The target is the ATP synthase CF1 epsilon subunit from Pentapetalae.

Target sequence: MSFKLCVLTPNRIVWDSEVEEIILSTNSGQIRILPNHAPIATAVDIGILRIRLNNQWLTMALMGGFARIGNNEIIVLVNNAEKSSDIDLQEAQQTLEIAKVNLNKAQGKRQTIEANLALRRARTRVEAINMIIGQSGREDLMLIQATGRQCPA

Starting minibinder sequence: DDFEDFDLDEDDPEFRRIYELFRSLVRLARRFGRNNDGGPFKKSEDKELKRLEKKVKKAMKDYFKEEGFEFIDDFKFFF

Backbone model:
Amino acid sequence: MSFKLCVLTPNRIVWDSEVEEIILSTNSGQIRILPNHAPIATAVDIGILRIRLNNQWLTMALMGGFARIGNNEIIVLVNNAEKSSDIDLQEAQQTLEIAKVNLNKAQGKRQTIEANLALRRARTRVEAINMIIGQSGREDLMLIQATGRQCPA
Amino acid sequence: DDFEDFDLDEDDPEFRRIYELFRSLVRLARRFGRNNDGGPFKKSEDKELKRLEKKVKKAMKDYFKEEGFEFIDDFKFFF
């Protein structure tokens, strides 16, 4: 049937509706959540959240956090989140190239760690768009993803 | 700073406290990012972030344990 999914950042609600299934990226791998899942709490990695709604899959790029699962609801609290439909593909690709350059320029342990995190975030944003394109042949979805838009701050 | 006008509509006061701690952690990390122009955090700043992160993680673990949740992974916040 369905369960409530709420995706929060510190300053906004990114998603708040009933959904049929999600696939959540954790440090240990992906977990699949269906209605009436047992109570668990878990870290959420920088990665993709997949959401099944109306027999269609949607994707969201998550920048890490945690999830509370139980009582037929899930709250995902993350540093940042962007729906694939809100990501500007051209900007995401440019950000990815900048992140690669910055990693090559990084000197020292701290700067390398930060450059790698920026690269992971940038790759995840591009991957979120590419997953939708790869799953769907629908041109309206591809057109929406190709034109993109910036996530509100 | 960035969060002053946002109010989470949550009936569970202990979860609301956890949410506010998480907001404090992110706000602090953003402030340190601004102070360093996006560069590496100072050693003292990194120590302060790690201390607050530990406090947030402990509060989360205590809350979820009391509510009967099973932990799968240790929490990370990626700053």

Every structure and every effect on binding described here is predicted by computation, not measured.

## Trial 1: Helix and tail

The starting design, the first parent sequence, receives F to W at position 15, F to V at 22, E to I at 70 and F to H at 77. F15 rests against target F66, R68 and I75, and F22 against target P10, L77 and V78. E70 forms backbone hydrogen bonds with target P39 and A41, while F77 only grazes the target.

The combination is computed to be strongly unfavorable, leaving no reliable model of the complex. Resizing the helix's phenylalanines may spoil their fit, but no single change can be blamed.

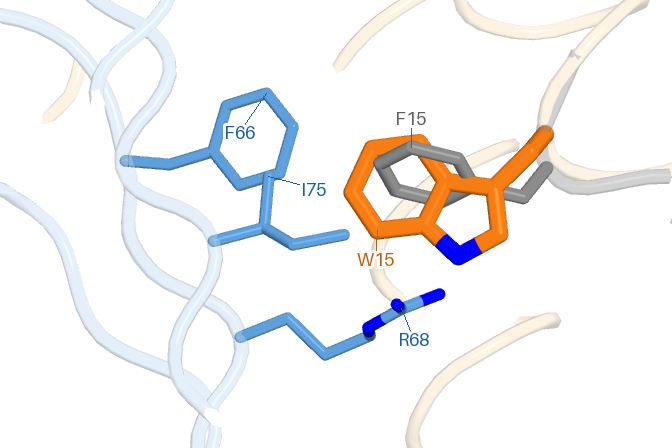
F to W at position 15, overlaid on the parent pose near target F66, R68 and I75, with the old side chain gray, the new one orange and target residues blue. In every panel, a dashed line is a polar contact in that particular model; the text follows the consensus of the predictions, so the two can differ.

## Trial 2: Both helices

The changes are F to S at position 22 and M to Y at 60. F22 covers target P10, L77 and V78, and M60 touches target F66.

This pair is computed to be highly unfavorable, and the binder's placement becomes uncertain. Serine could leave a hydrophobic patch uncovered, or tyrosine could crowd target F66.

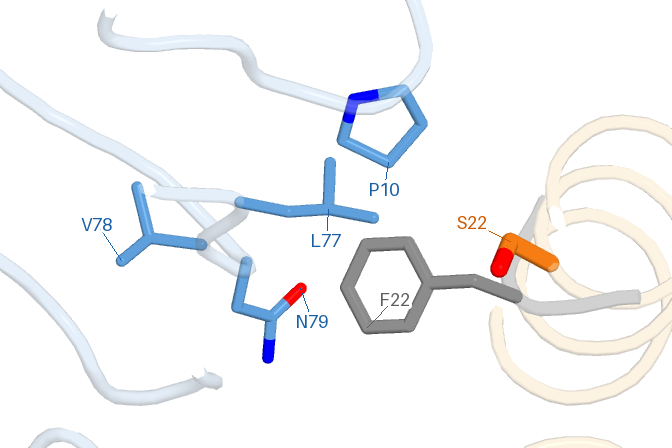
F to S at position 22, overlaid on the parent pose near target P10, L77 and V78.

## Trial 3: Along the chain

This trial combines L to Q at position 8, R to K at 30, I to G at 72 and F to L at 79. Binder L8 meets the target's own L8, and I72 lies against target I40 while hydrogen bonding to A41, backbone to backbone. R30 and F79 make only glancing contact.

The result is computed to be very unfavorable, with no dependable pose. One possibility is that glycine removes a hydrophobic contact and loosens the backbone pairing.

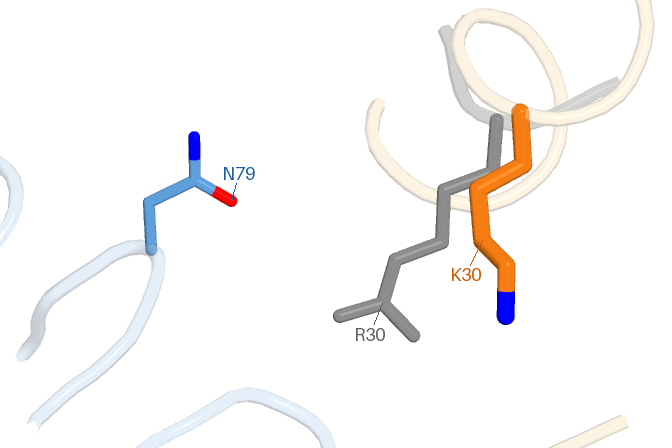
R to K at position 30, overlaid on the parent pose near target N79.

## Trial 4: Loops and first helix

Here the changes are F to I at position 3, L to F at 8, R to N at 23 and F to Q at 75. F3 touches target P10 and N11, L8 touches target L8, and R23 hydrogen bonds to the backbone of target P10. F75 sits against target T42, A43 and F66.

Together they are computed to be strongly unfavorable, and no trustworthy complex emerges. Asparagine may be too short to replace arginine, and glutamine too polar to replace a ring, though neither is tested alone.

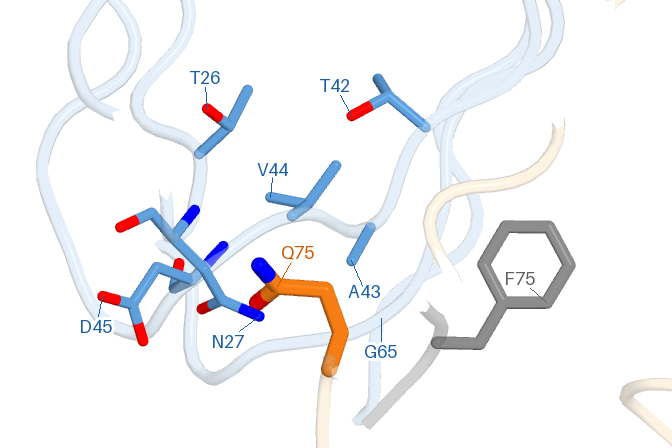
F to Q at position 75, overlaid on the parent pose near target T42, A43 and G65.

## Trial 5: Rings and charges

The parent sequence takes F to N at position 22, K to G at 42, F to Y at 71 and D to I at 73. F22 covers target P10, L77 and V78, K42 brushes target R110, and F71 touches target A41. D73 hydrogen bonds with target N27 and S28.

This set is computed to be highly unfavorable, without a credible pose. Isoleucine cannot make aspartate's side-chain hydrogen bonds. Every variant that replaces F22 also fares badly, suggesting that its ring matters, although other changes always accompany its loss.

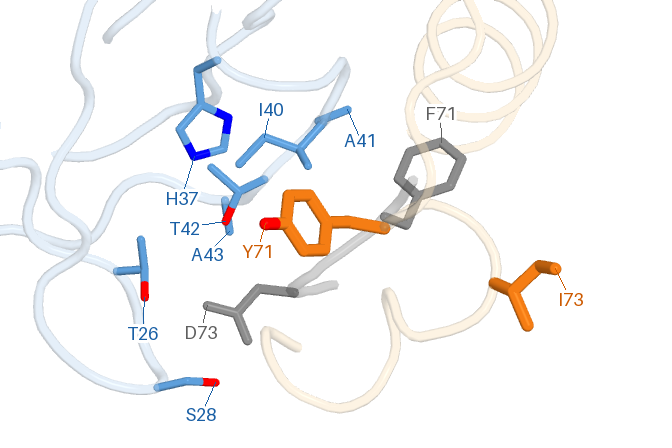
D to I at position 73 and F to Y at 71, overlaid on the parent pose near target S28, A41 and A43.

## Trial 6: Position 73

The only change is D to E at position 73. The aspartate hydrogen bonds with target N27 and S28 and lies against A43.

Lengthening it is computed to be unfavorable. E73 keeps those bonds and adds one to target T26, but leaves A43. Elsewhere, contacts near the binder's N-terminus shift, and binder Y19 loses its bond to the target P10 backbone. Since the charge is unchanged, the shorter side chain probably fits better.

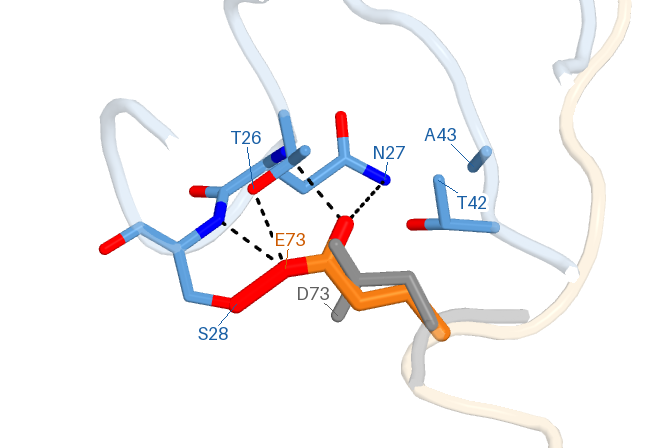
D to E at position 73, with target T26, N27, S28 and A43.

## Trial 7: The N-terminal loop

This trial pairs F to L at position 3 with F to I at 6. F3 contacts target P10 and N11, and F6 contacts target N11, R12 and I13.

The pair is computed to be unfavorable, and the binding arrangement is unresolved. Losing both rings may remove too much contact surface, but either change could be acceptable separately.

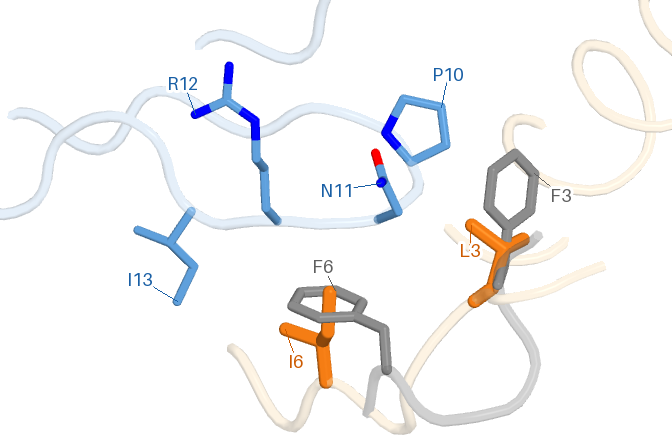
F to L at position 3 and F to I at 6, overlaid on the parent pose near target P10, N11, R12 and I13.

## Trial 8: Position 69

The change is F to M at position 69, where the ring nestles among target P39, I40, R68 and I69.

Methionine is computed to be unfavorable, and its contacts cannot be assigned with confidence. It is hydrophobic too, so the site probably favors phenylalanine's flat, rigid shape.

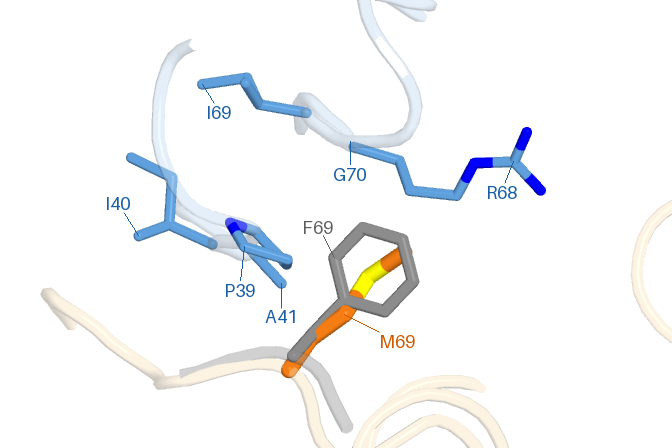
F to M at position 69, with target P39, I40, R68 and I69.

## Trial 9: Both ends

The changes are D to E at position 2 and F to N at 78. D2 skims target N11, while F78 lies against target D45, I46 and G64.

This pair is computed to be favorable, and the variant becomes the parent sequence. E2 remains marginal, whereas N78 hydrogen bonds to target D45 and touches I46 and L117. Binder F22 gains contact with target G65 and F66, although Y19 loses its hydrogen bonds to the target backbone. An amide plausibly suits the acidic D45 better than a ring does, but its effect is not separated from that of E2.

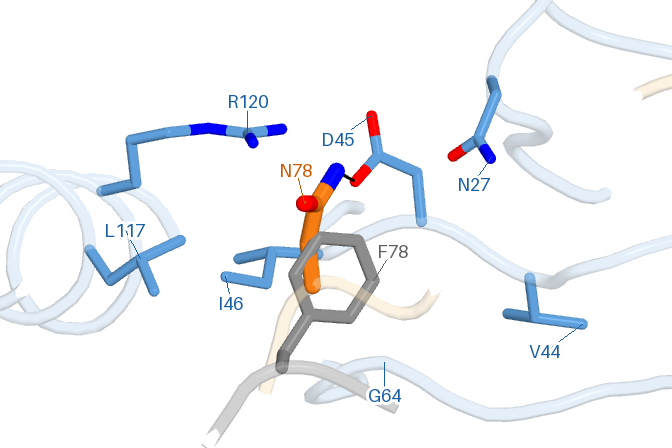
F to N at position 78, with target D45, I46, G64 and L117.

## Trial 10: Position 79

Next comes F to V at position 79. In the new parent sequence, F79 rests against target G64 and N79, and its backbone hydrogen bonds to target N79 and R121.

The change is computed to be strongly unfavorable, with no reliable placement of the binder. Valine may be too small to hold the end of the chain against the target.

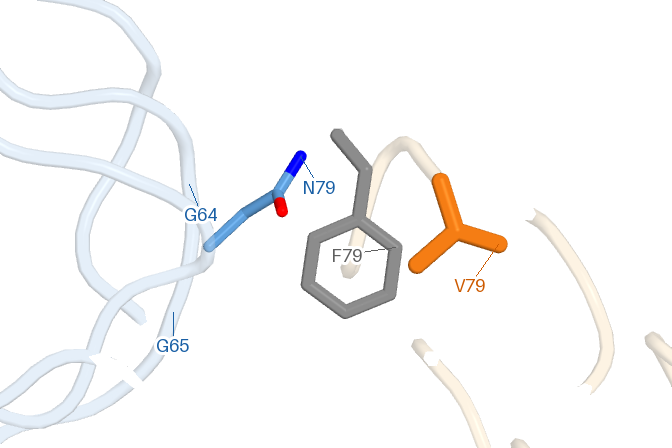
F to V at position 79, overlaid on the parent pose near target G64, G65 and N79.

## Trial 11: The N-terminal half

This trial combines F to I at position 6, Y to F at 19, N to D at 35 and F to L at 41. F6 now touches target L8 and I13, Y19 touches target L8 and L77, and F41 touches target R110 and E114. N35 has no consistent target contact.

The set is computed to be favorable and is carried into the parent sequence. I6 meets target L8, N11 and R12, F19 retains L77, and the L41 backbone hydrogen bonds to R110 and E114. D35 still has no steady partner. Binder E10 gains a salt bridge to target R68, while D46 loses one to target R110.

The hydroxyl of Y19, no longer bonded to the target, may have been dispensable, but credit belongs to the whole set. Isoleucine at position 6, also present in trial 7, is evidently acceptable in this setting.

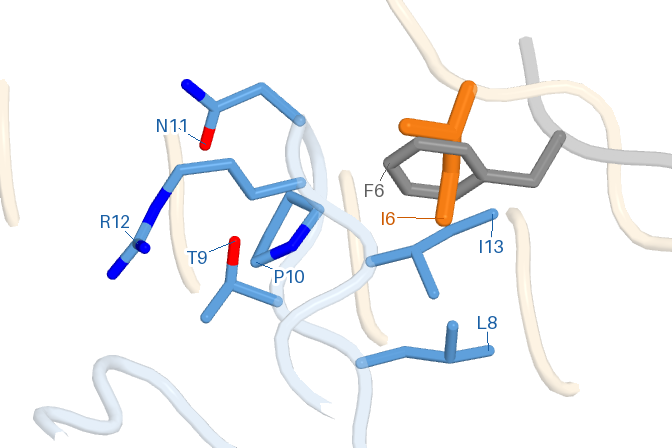
F to I at position 6, with target L8, N11, R12 and I13.

## Trial 12: Position 71

The change is F to I at position 71, whose ring leans on target A41.

Isoleucine is computed to be favorable and joins the parent sequence, although it only brushes A41. Binder F3 gains contact with target P10 and binder I18 with target F66, and the salt bridge from D46 to target R110 returns. Binder R30 and D73 lose some hydrogen bonds. The local contact does not explain the gain; a smaller side chain may let the binder settle differently.

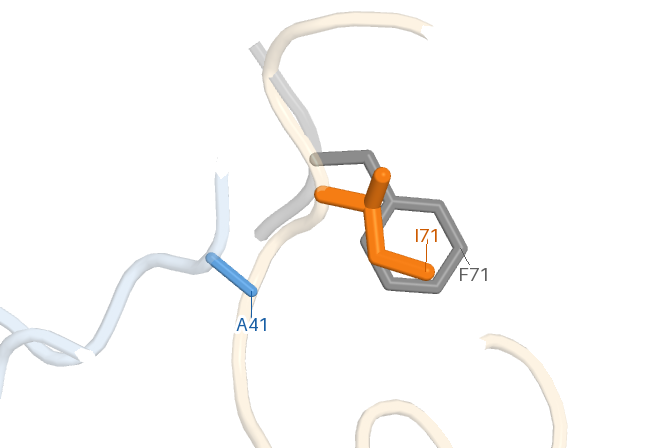
F to I at position 71, with target A41.

## Trial 13: Position 64

This trial makes F to H at position 64, in the second helix. F64 sits against target A41, F66 and R68.

The change is computed to be highly unfavorable, and the pose becomes unreliable. A smaller, more polar ring probably suits this largely nonpolar contact poorly.

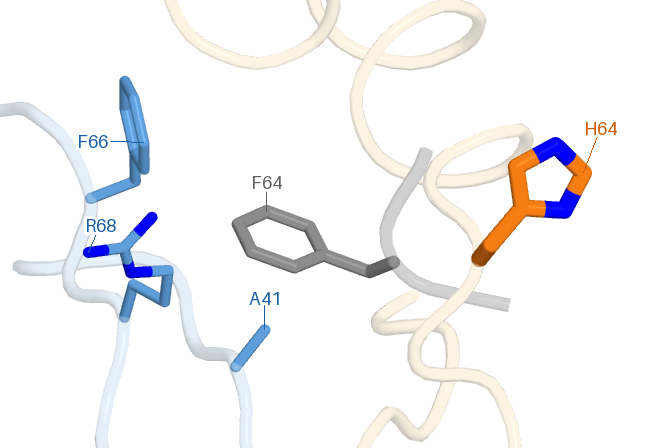
F to H at position 64, overlaid on the parent pose near target A41, F66 and R68.

## Trial 14: Position 9

The change is D to R at position 9, where aspartate makes only slight contact with target K4.

Reversing the charge is computed to be roughly neutral, and the parent sequence stands. R9 forms a salt bridge with target D16 but also approaches the positive K4, so attraction and repulsion may cancel.

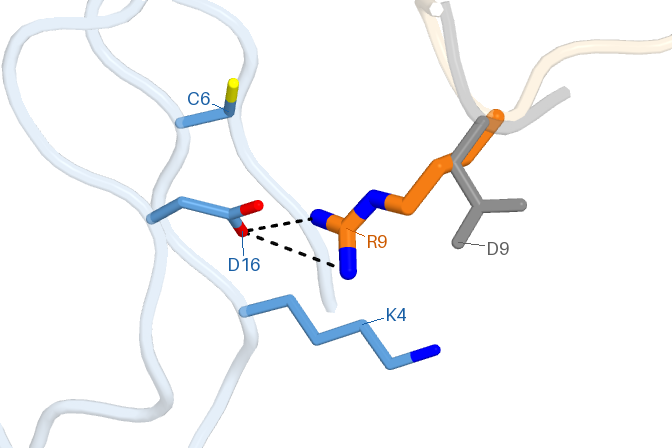
D to R at position 9, with target K4, C6 and D16.

## Trial 15: Positions 64 and 69

Both changes are F to Y, at positions 64 and 69. F64 contacts target A41, F66 and R68, and F69 contacts target P39, I40, R68 and I69.

The added hydroxyls are computed to be strongly unfavorable. Y64 loses target F66, Y69 loses target I69, and binder I18 also parts from F66. Their shares cannot be separated, but together with trials 8 and 13, this suggests that both sites prefer an unmodified nonpolar ring.

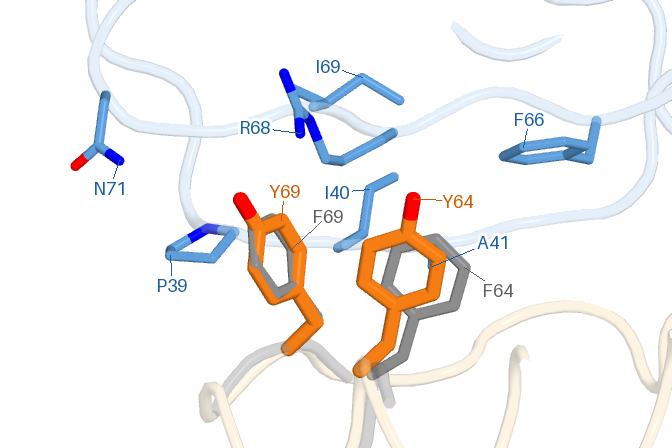
F to Y at positions 64 and 69, with target A41, F66, R68 and I69.

## Trial 16: The second helix

The changes are D to E at position 46 and E to N at 67. D46 lies against target R110 and forms a salt bridge with it, while E67 has no lasting target contact.

The pair is computed to be about neutral and is not retained. E46 keeps the salt bridge and N67 remains unengaged, suggesting that either acid can serve R110.

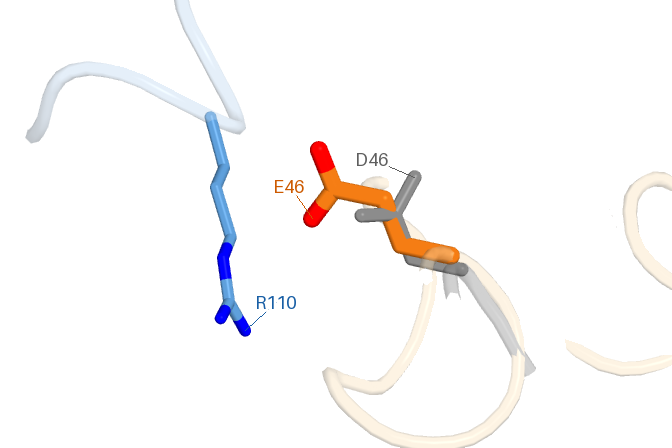
D to E at position 46, with target R110.

## What the predictions favor

The best design is the variant from trial 12, which carries the changes from trials 9, 11 and 12. It is computed to be far more favorable than the start, with a confidently modelled interface.

Final sequence: DEFEDIDLDEDDPEFRRIFELFRSLVRLARRFGRDNDGGPLKKSEDKELKRLEKKVKKAMKDYFKEEGFEIIDDFKFNF

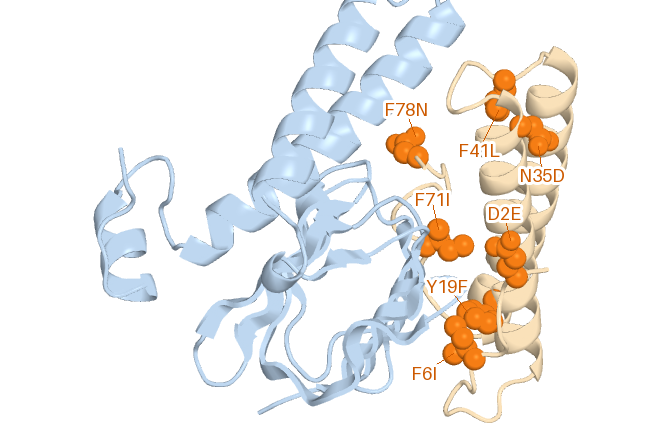
The final complex, with the target pale blue, the binder pale orange and side chains that differ from the start as orange spheres.

The predictions favor hydrophobic coverage of target F66, L77 and the region around I40 and A41. Single changes support phenylalanine at binder positions 64, 69 and 79. F15, F22 and F75 also look important, though they change only in combinations. Position 71 does better with the smaller isoleucine.

Around this core, the models favor backbone pairing from binder positions 70 and 72 to target A41, and a short aspartate at 73 beside target N27 and S28. The best design also offers N78 to target D45, the acids E10 and D12 to target R68, and D46 to target R110, where glutamate appears tolerated.

The predictions argue against shrinking the central phenylalanines or making them polar, lengthening the side chain at position 73, and expecting a gain from a salt bridge that also brings like charges together.